Biochemist: The target is an SHSP domain-containing protein from Bacillaceae, of the small heat shock protein family, and the sequence may be just one domain of it.

Target sequence: MNDDNWLSLMDEWLKNHFLDPLTSVLDETEFRIDVYETDKEFIVEALLTNCQKSSIYLSVNKNVLTIKAMIHDSNLFEEKQRSIEFPVSIDQNPIHAVFANEILEIFIQKEQQQNKKLTSIIDIQFL

The starting minibinder, 65 residues long: QSLREQILETKAEMADFEAQMEPLAGLPSDAPREQHRPINKQYLQRLAQLYRLEPEYRREYAANQ

A model of the two together, with the target as the first chain:
């Protein structure tokens, strides 16, 4: 299995994810997410406009990344949620998250750490 | 600058970012994706700005009825 085959497989997965009609609905009812892939990482960008910053919750379970936030909608805060299902497990991958300018950016390194701790919750750096 | 003018300017900037991203979309290599992502972040920042401005403009319009 070489890097070209892996990148081609991941490109097809990303294409299928964005063409899924449910994704377009969730962008409108919950919040918008964009997913990017590079040689070394996956990058998830979530637009969390008018969110309560302290409410942003980010976790990983196997191949699923979950983002929750309390977002102000029509005079009420409502909990909004998105989950991204990767084709591979990411719970052993280093993950960094930064929130700035109402955009949450999540950087998932493709290279795993073999002695990874069992924590599923990811800390967020607020800028 | 009025709320209406701010909204129109924001939408014009978003249209410009969309035009910059259009030739990069769907290309299969890392280089187009690396160029697309920072432009998309600028687009998202303007979309967030629009989400703040439009409710305020609607409240102003309703108050003047």
């Amino acid at each position: 299995m070489n890097d070209d085959n892996w990148l081609s497989l991941m490109d097809e997965w990303l294409k299928n994810h964005f063409l899924d009609p449910l994704t377009s609905v969730l962008d409108e009812t919950e919040f918008r997410i964009d997913v990017y892939e590079t040689d070394k990482e996956f990058i998830v960008e979530a637009l969390l406009t008018n969110c309560q910053k302290s409410s942003i919750y980010l976790s990983v379970n196997k191949n699923v990344l979950t983002i929750k936030a309390m977002i102000h909608d029509s005079n009420l805060f409502e909990e909004k949620q998105r989950s991204i299902e990767f084709p591979v497990s990411i719970d052993q991958n280093p993950i960094h998250a930064v929130f700035a300018n109402e955009i949450l950016e999540i950087f998932i390194q493709k290279e795993q750490q073999q002695n990874k701790k069992l924590t599923s919750i990811i800390d967020i750096q607020f800028l | 600058q009025s709320l209406r003018e701010q909204i129109l300017e924001t939408k014009a900037e978003m249209a410009d970012f969309e035009a910059q991203m259009e030739p990069l979309a769907g290309l299969p290599s890392d280089a187009p994706r690396e160029q697309h992502r920072p432009i998309n972040k600028q687009y998202l920042q303007r979309l967030a700005q629009l989400y703040r401005l439009e409710p305020e403009y609607r409240r102003e319009y309703a108050a003047n009825q």

Where does the binder sit?

Structural biologist: Its second helix lies across the target's strands and neighboring loops. There the target presents aromatic Tyr36 and aliphatic Ile43, Leu47 and Ile103, among acidic Asp34, Glu45, Glu102 and Glu105. Every structure and effect on binding we discuss comes from computation, not experiment.

Biochemist: Each variant is compared with the best so far, the working design. What does valine in place of the binder's Arg37 do?

Structural biologist: It is predicted to destabilize the complex. Arginine lies against the target's Tyr36, Ile43 and Glu45 and forms salt bridges with Glu45 and Glu105. Valine has neither the reach nor the charge, and the binder can no longer be placed reliably.

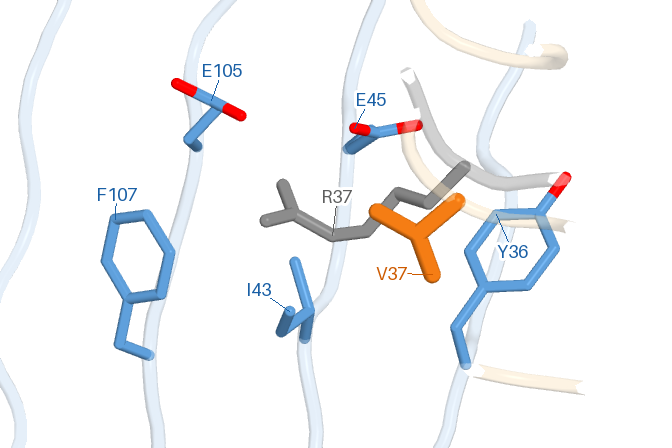
Valine in place of Arg37 near target Tyr36, Glu45 and Glu105, with the old side chain gray, the new one orange and target residues blue. These views use one predicted model apiece and draw its polar contacts as dashes; a bond that most other predictions lack is treated as absent in the text.

Biochemist: And threonine in place of Leu44?

Structural biologist: Predicted affinity is far lower. Leucine rests on the target's Arg32, Leu47 and Ile103. A polar, beta-branched residue may suit both that greasy patch and the helix poorly, though there is no dependable structure to show it.

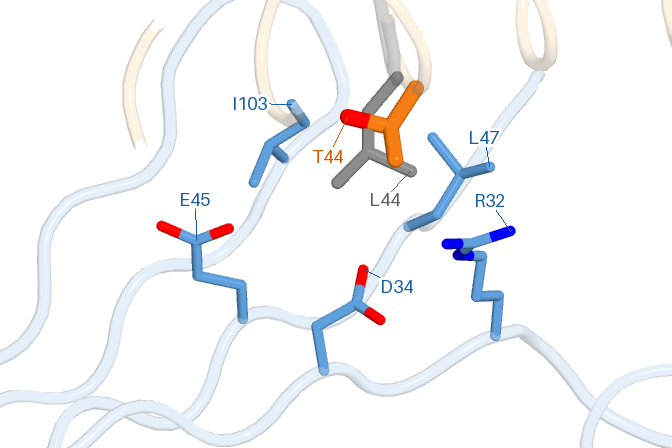
Threonine in place of Leu44, with target Arg32, Leu47 and Ile103.

Biochemist: What about glycine in place of Ala48?

Structural biologist: That comes out ahead in the prediction and becomes the working design. Alanine only grazes the target's Leu47, Thr49 and Glu102, and glycine grazes the first two. The binder's Leu44 also eases away from target Leu47 and Ile103, so the contacts don't explain the gain.

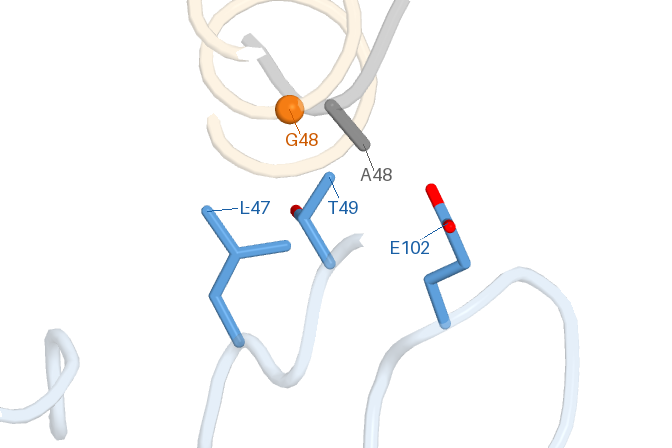
Glycine in place of Ala48, with target Leu47, Thr49 and Glu102.

Biochemist: Glutamine in place of Asn40?

Structural biologist: It is predicted to destabilize the complex greatly. Asparagine hydrogen-bonds to the target's Asp34 and Tyr36 and sits against that tyrosine. Glutamine leaves the binding arrangement uncertain, perhaps because its amide reaches too far.

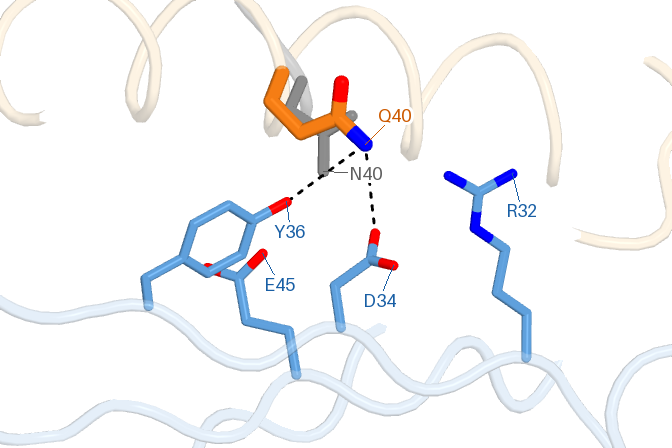
Glutamine in place of Asn40, with target Asp34 and Tyr36.

Biochemist: How does serine in place of Asp30 fare?

Structural biologist: Predicted affinity is about the same, so aspartate stays. It sits near the target's Asp39, another negative charge. Serine removes that pairing and brushes target Glu37, which suggests the repulsion costs little.

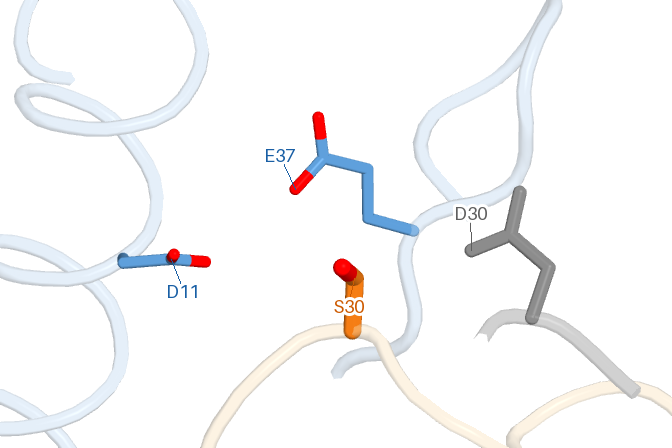
Serine in place of Asp30, with target Asp11 and Glu37 and the old binder laid onto the new pose.

Biochemist: And asparagine in place of Asp30?

Structural biologist: The prediction is level again, and the variant is not kept. A hydrogen bond to the target's Asp39 replaces the like-charge pairing, but brings no clear benefit alone.

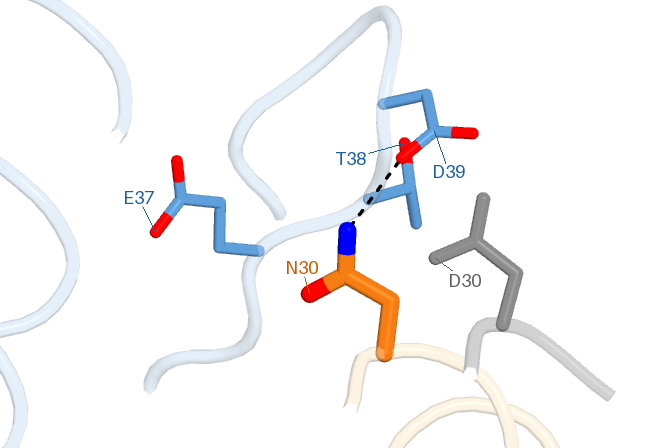
Asparagine in place of Asp30, with target Glu37, Thr38 and Asp39.

Biochemist: What happens with leucine in place of Asn40?

Structural biologist: It comes out far behind in the prediction, with no trustworthy placement. Leucine is close to asparagine in size but cannot hydrogen-bond to the target's Asp34 and Tyr36, so filling the space is probably not enough.

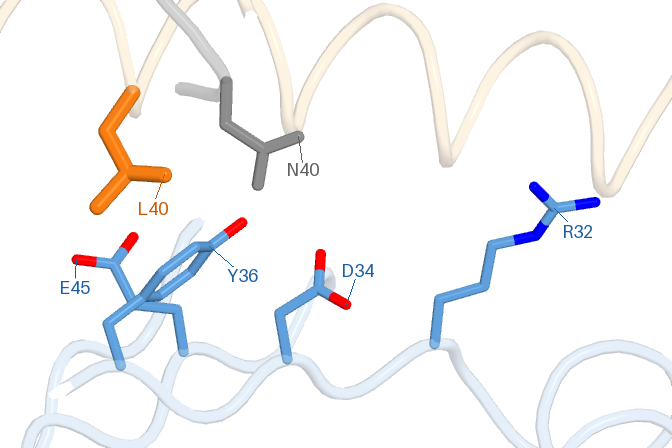
Leucine in place of Asn40, with target Asp34 and Tyr36.

Biochemist: Glycine in place of Gln45?

Structural biologist: Predicted affinity hardly moves, and glutamine stays. It only skims the target's Asn101 and Ile103, and glycine still skims Ile103, so this side chain seems to contribute little.

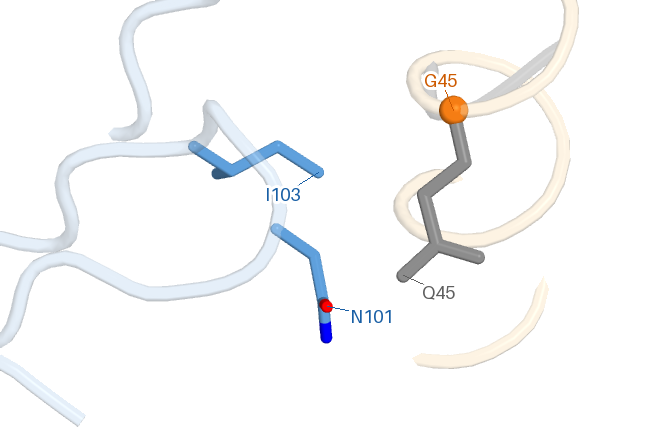
Glycine in place of Gln45, with target Asn101 and Ile103.

Biochemist: What about asparagine in place of Arg33, lysine in place of Arg37 and arginine in place of Leu44 together?

Structural biologist: Predicted affinity is much lower. In the working design, Arg33 brushes target Glu37, Arg37 pairs with target Glu45 and Glu105, and Leu44 leans on target Arg32. An arginine at 44 might repel Arg32, but the variant's structure is uncertain, and no single replacement can be blamed.

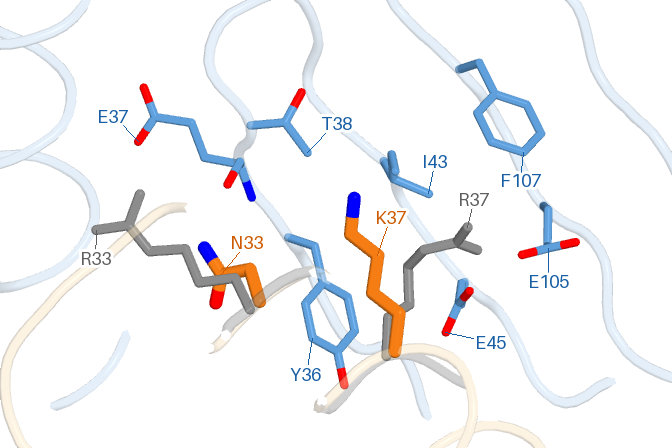
Lysine in place of Arg37 and asparagine in place of Arg33, laid onto the earlier design's pose, with target Tyr36, Glu37, Glu45 and Glu105.

Biochemist: Tyrosine in place of Asn40?

Structural biologist: This is predicted to destabilize the complex severely, and no clear binding mode emerges. The bulky ring probably cannot fit where asparagine bonds to the target's Asp34 and Tyr36.

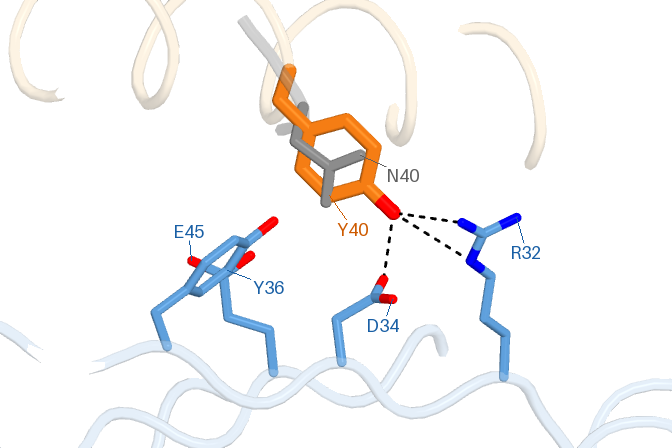
Tyrosine in place of Asn40, with target Asp34 and Tyr36.

Biochemist: How about glutamate in place of Arg33?

Structural biologist: It comes out even in the prediction and is not adopted. A faint contact with target Glu37 gives way to one with Tyr36. The binder's Glu34 settles against target Tyr36 and Thr38, and its Asp30 is no longer near target Asp39, but its His36 loses hold of Tyr36. These changes may cancel.

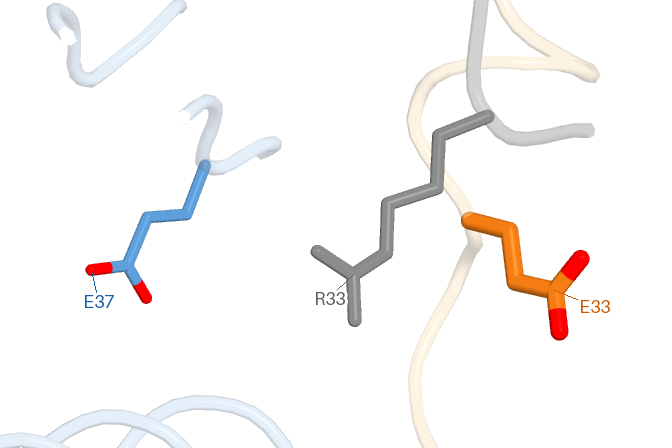
Glutamate in place of Arg33, with target Glu37.

Biochemist: And serine in place of Asp30, aspartate in place of Glu34 and valine in place of His36?

Structural biologist: Predicted affinity is lower. Histidine hydrogen-bonds to the target's Tyr36 and rests against it, whereas valine hardly reaches it. Serine brushes target Glu37 and is neutral alone, and neither residue at 34 keeps a lasting contact. Losing histidine is therefore a plausible cause, though not an isolated one.

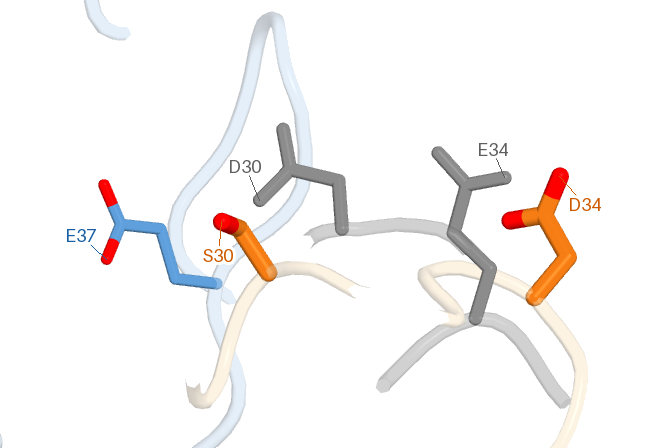
Serine in place of Asp30 and aspartate in place of Glu34, with target Glu37 and the old binder laid onto the new pose.

Biochemist: What of alanine in place of Leu44, arginine in place of Gln45 and lysine in place of Arg52?

Structural biologist: Predicted affinity is essentially unchanged, so the working design stands. Alanine gives up leucine's contact with target Arg32 and only grazes Leu47 and Ile103. Arginine now lies against target Asn101, while lysine keeps the salt bridge to target Glu102 and adds contact with Thr49 and Asn50. The binder's Asn40 and Tyr43 engage target Arg32, though its Lys41 stops packing against Glu105. The gains may offset the losses.

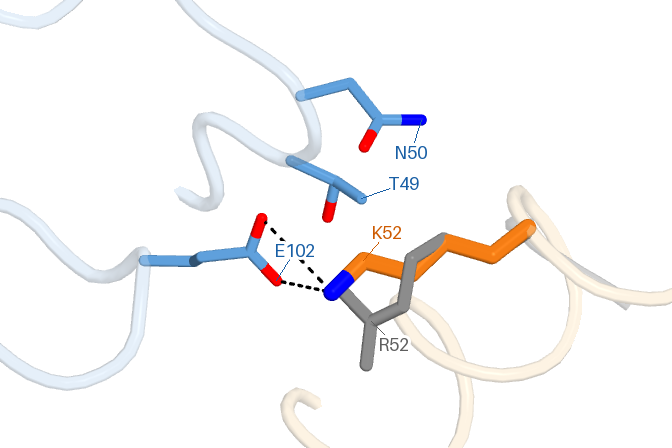
Lysine in place of Arg52, with target Thr49, Asn50 and Glu102.

Biochemist: Glutamate in place of the binder's Leu47?

Structural biologist: That falls far behind in the prediction. This leucine meets the target's own Leu47, and a charge there probably loses water without gaining a good partner. The variant has no convincing bound structure.

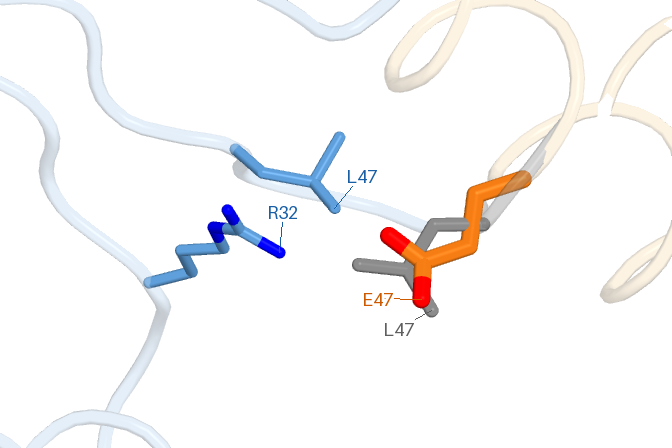
Glutamate in place of binder Leu47, with target Arg32 and Leu47.

Biochemist: What about asparagine in place of Asp30, valine in place of Arg33 and glutamine in place of Tyr51?

Structural biologist: Together they are predicted to stabilize the complex, and all are carried forward. Asparagine hydrogen-bonds to target Asp39 and rests on Thr38. Valine nestles against target Tyr36 and Thr38, where arginine only brushes Glu37. Glutamine trades tyrosine's packing against target Leu47 and Thr49 for a hydrogen bond and packing with Thr49, and the binder's Leu44 regains target Ile103. Asparagine alone is neutral, but the credit cannot be divided further.

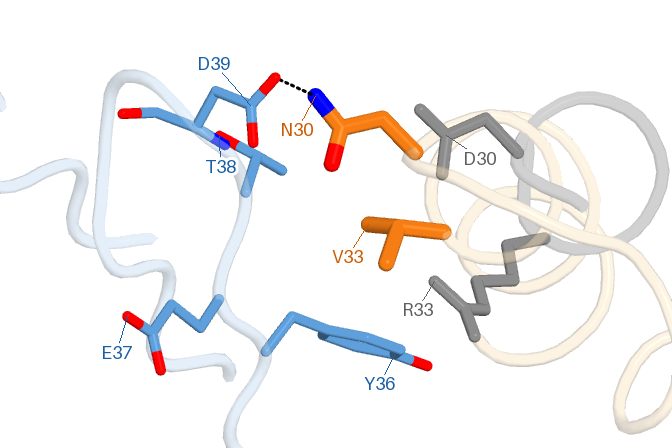
Asparagine in place of Asp30 and valine in place of Arg33, with target Tyr36, Thr38 and Asp39.

Biochemist: Methionine in place of Arg37?

Structural biologist: Predicted affinity is far lower. Methionine still touches the target's Tyr36 and Ile43 but cannot form the salt bridges to Glu45 and Glu105. The binder shifts, its Val33 leaves target Tyr36 and Thr38, and its His36 loses the hydrogen bond to Tyr36. As with valine, the missing charge looks responsible.

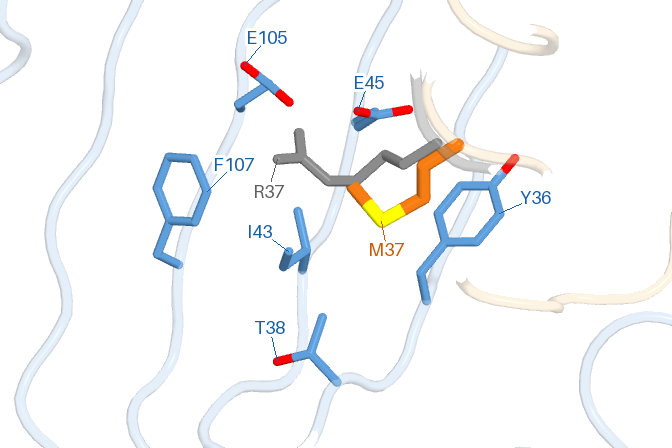
Methionine in place of Arg37, with target Tyr36, Ile43, Glu45 and Glu105.

Biochemist: Phenylalanine in place of Pro32?

Structural biologist: Predicted affinity is higher, and the replacement joins the working design. Proline has no consistent contact, while phenylalanine lies against the target's Tyr36, probably burying more of that ring.

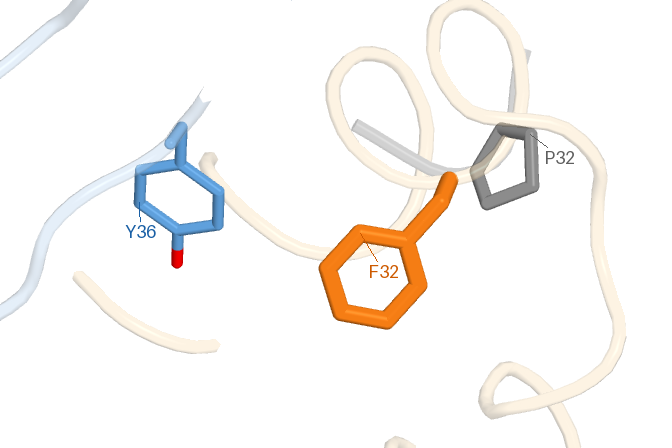
Phenylalanine in place of Pro32, with target Tyr36.

Biochemist: And lysine in place of Arg37 by itself?

Structural biologist: It ties in the prediction, so arginine stays. Lysine keeps the packing against target Tyr36, Ile43 and Glu45 and the salt bridges to Glu45 and Glu105, although the binder's Lys41 stops resting on Glu45. Either long, positive side chain apparently serves.

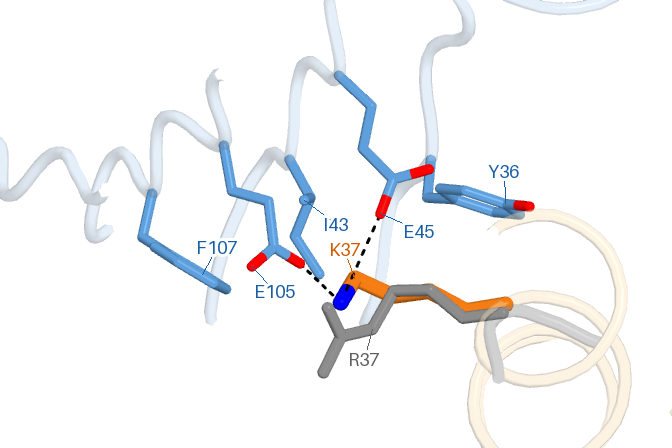
Lysine in place of Arg37, with target Tyr36, Ile43, Glu45 and Glu105.

Biochemist: How does phenylalanine in place of the binder's Leu47 do?

Structural biologist: It is predicted to destabilize the complex. Leucine here touches both Arg32 and Leu47 of the target. The ring keeps only the latter, perhaps because its shape fits less well, and a new contact between binder Lys41 and target Ile103 doesn't compensate.

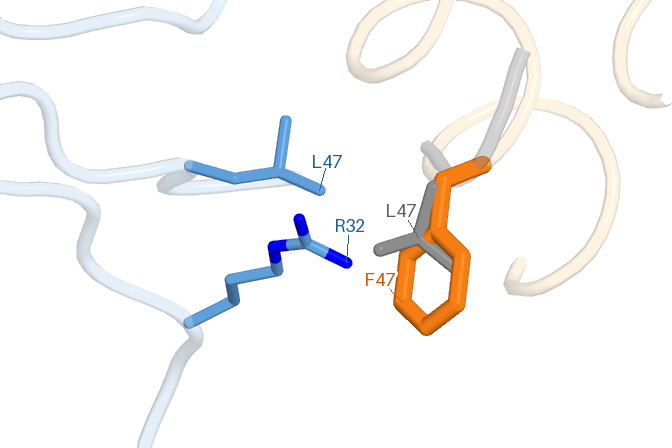
Phenylalanine in place of binder Leu47, with target Arg32 and Leu47.

Biochemist: Which design ranks best overall?

Structural biologist: The one with Asn30, Phe32, Val33, Gly48 and Gln51. Its predicted affinity is far higher than the starting design's, and its interface is modelled with confidence.

Its sequence: QSLREQILETKAEMADFEAQMEPLAGLPSNAFVEQHRPINKQYLQRLGQLQRLEPEYRREYAANQ

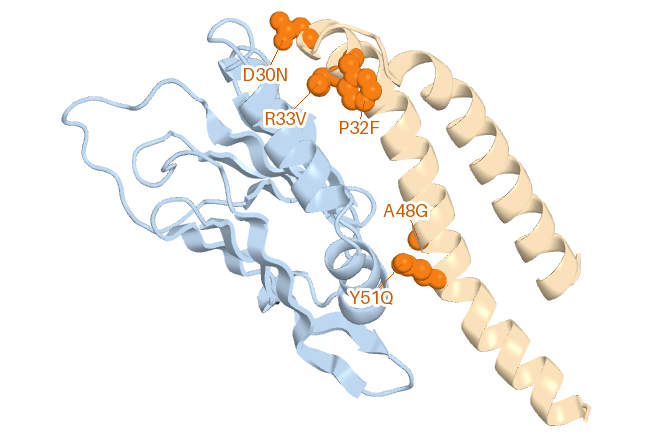
The whole final complex, with the target pale blue, the binder pale orange and side chains that differ from the start as orange spheres.

Biochemist: So what does this target want from a binder?

Structural biologist: The predictions favor a helix with arginine or lysine at 37, facing target Glu45 and Glu105, and asparagine at 40, bonding to target Asp34 and Tyr36. The binder's Lys41 and Arg52 add salt bridges, though neither is varied alone. Leucines at 44 and 47 suit the patch formed by target Arg32, Leu47 and Ile103, with alanine at 44 tolerated in one combination.

They also favor surrounding target Tyr36 with the binder's Phe32, Val33 and His36, and placing neutral amides at 30 and 51 toward target Asp39 and Thr49. The gain at 30, 33 and 51 appears only as a group, and glycine at 48 helps for no evident reason.

They argue against an uncharged residue at 37, a longer or nonpolar one at 40, threonine at 44, and glutamate or phenylalanine at 47.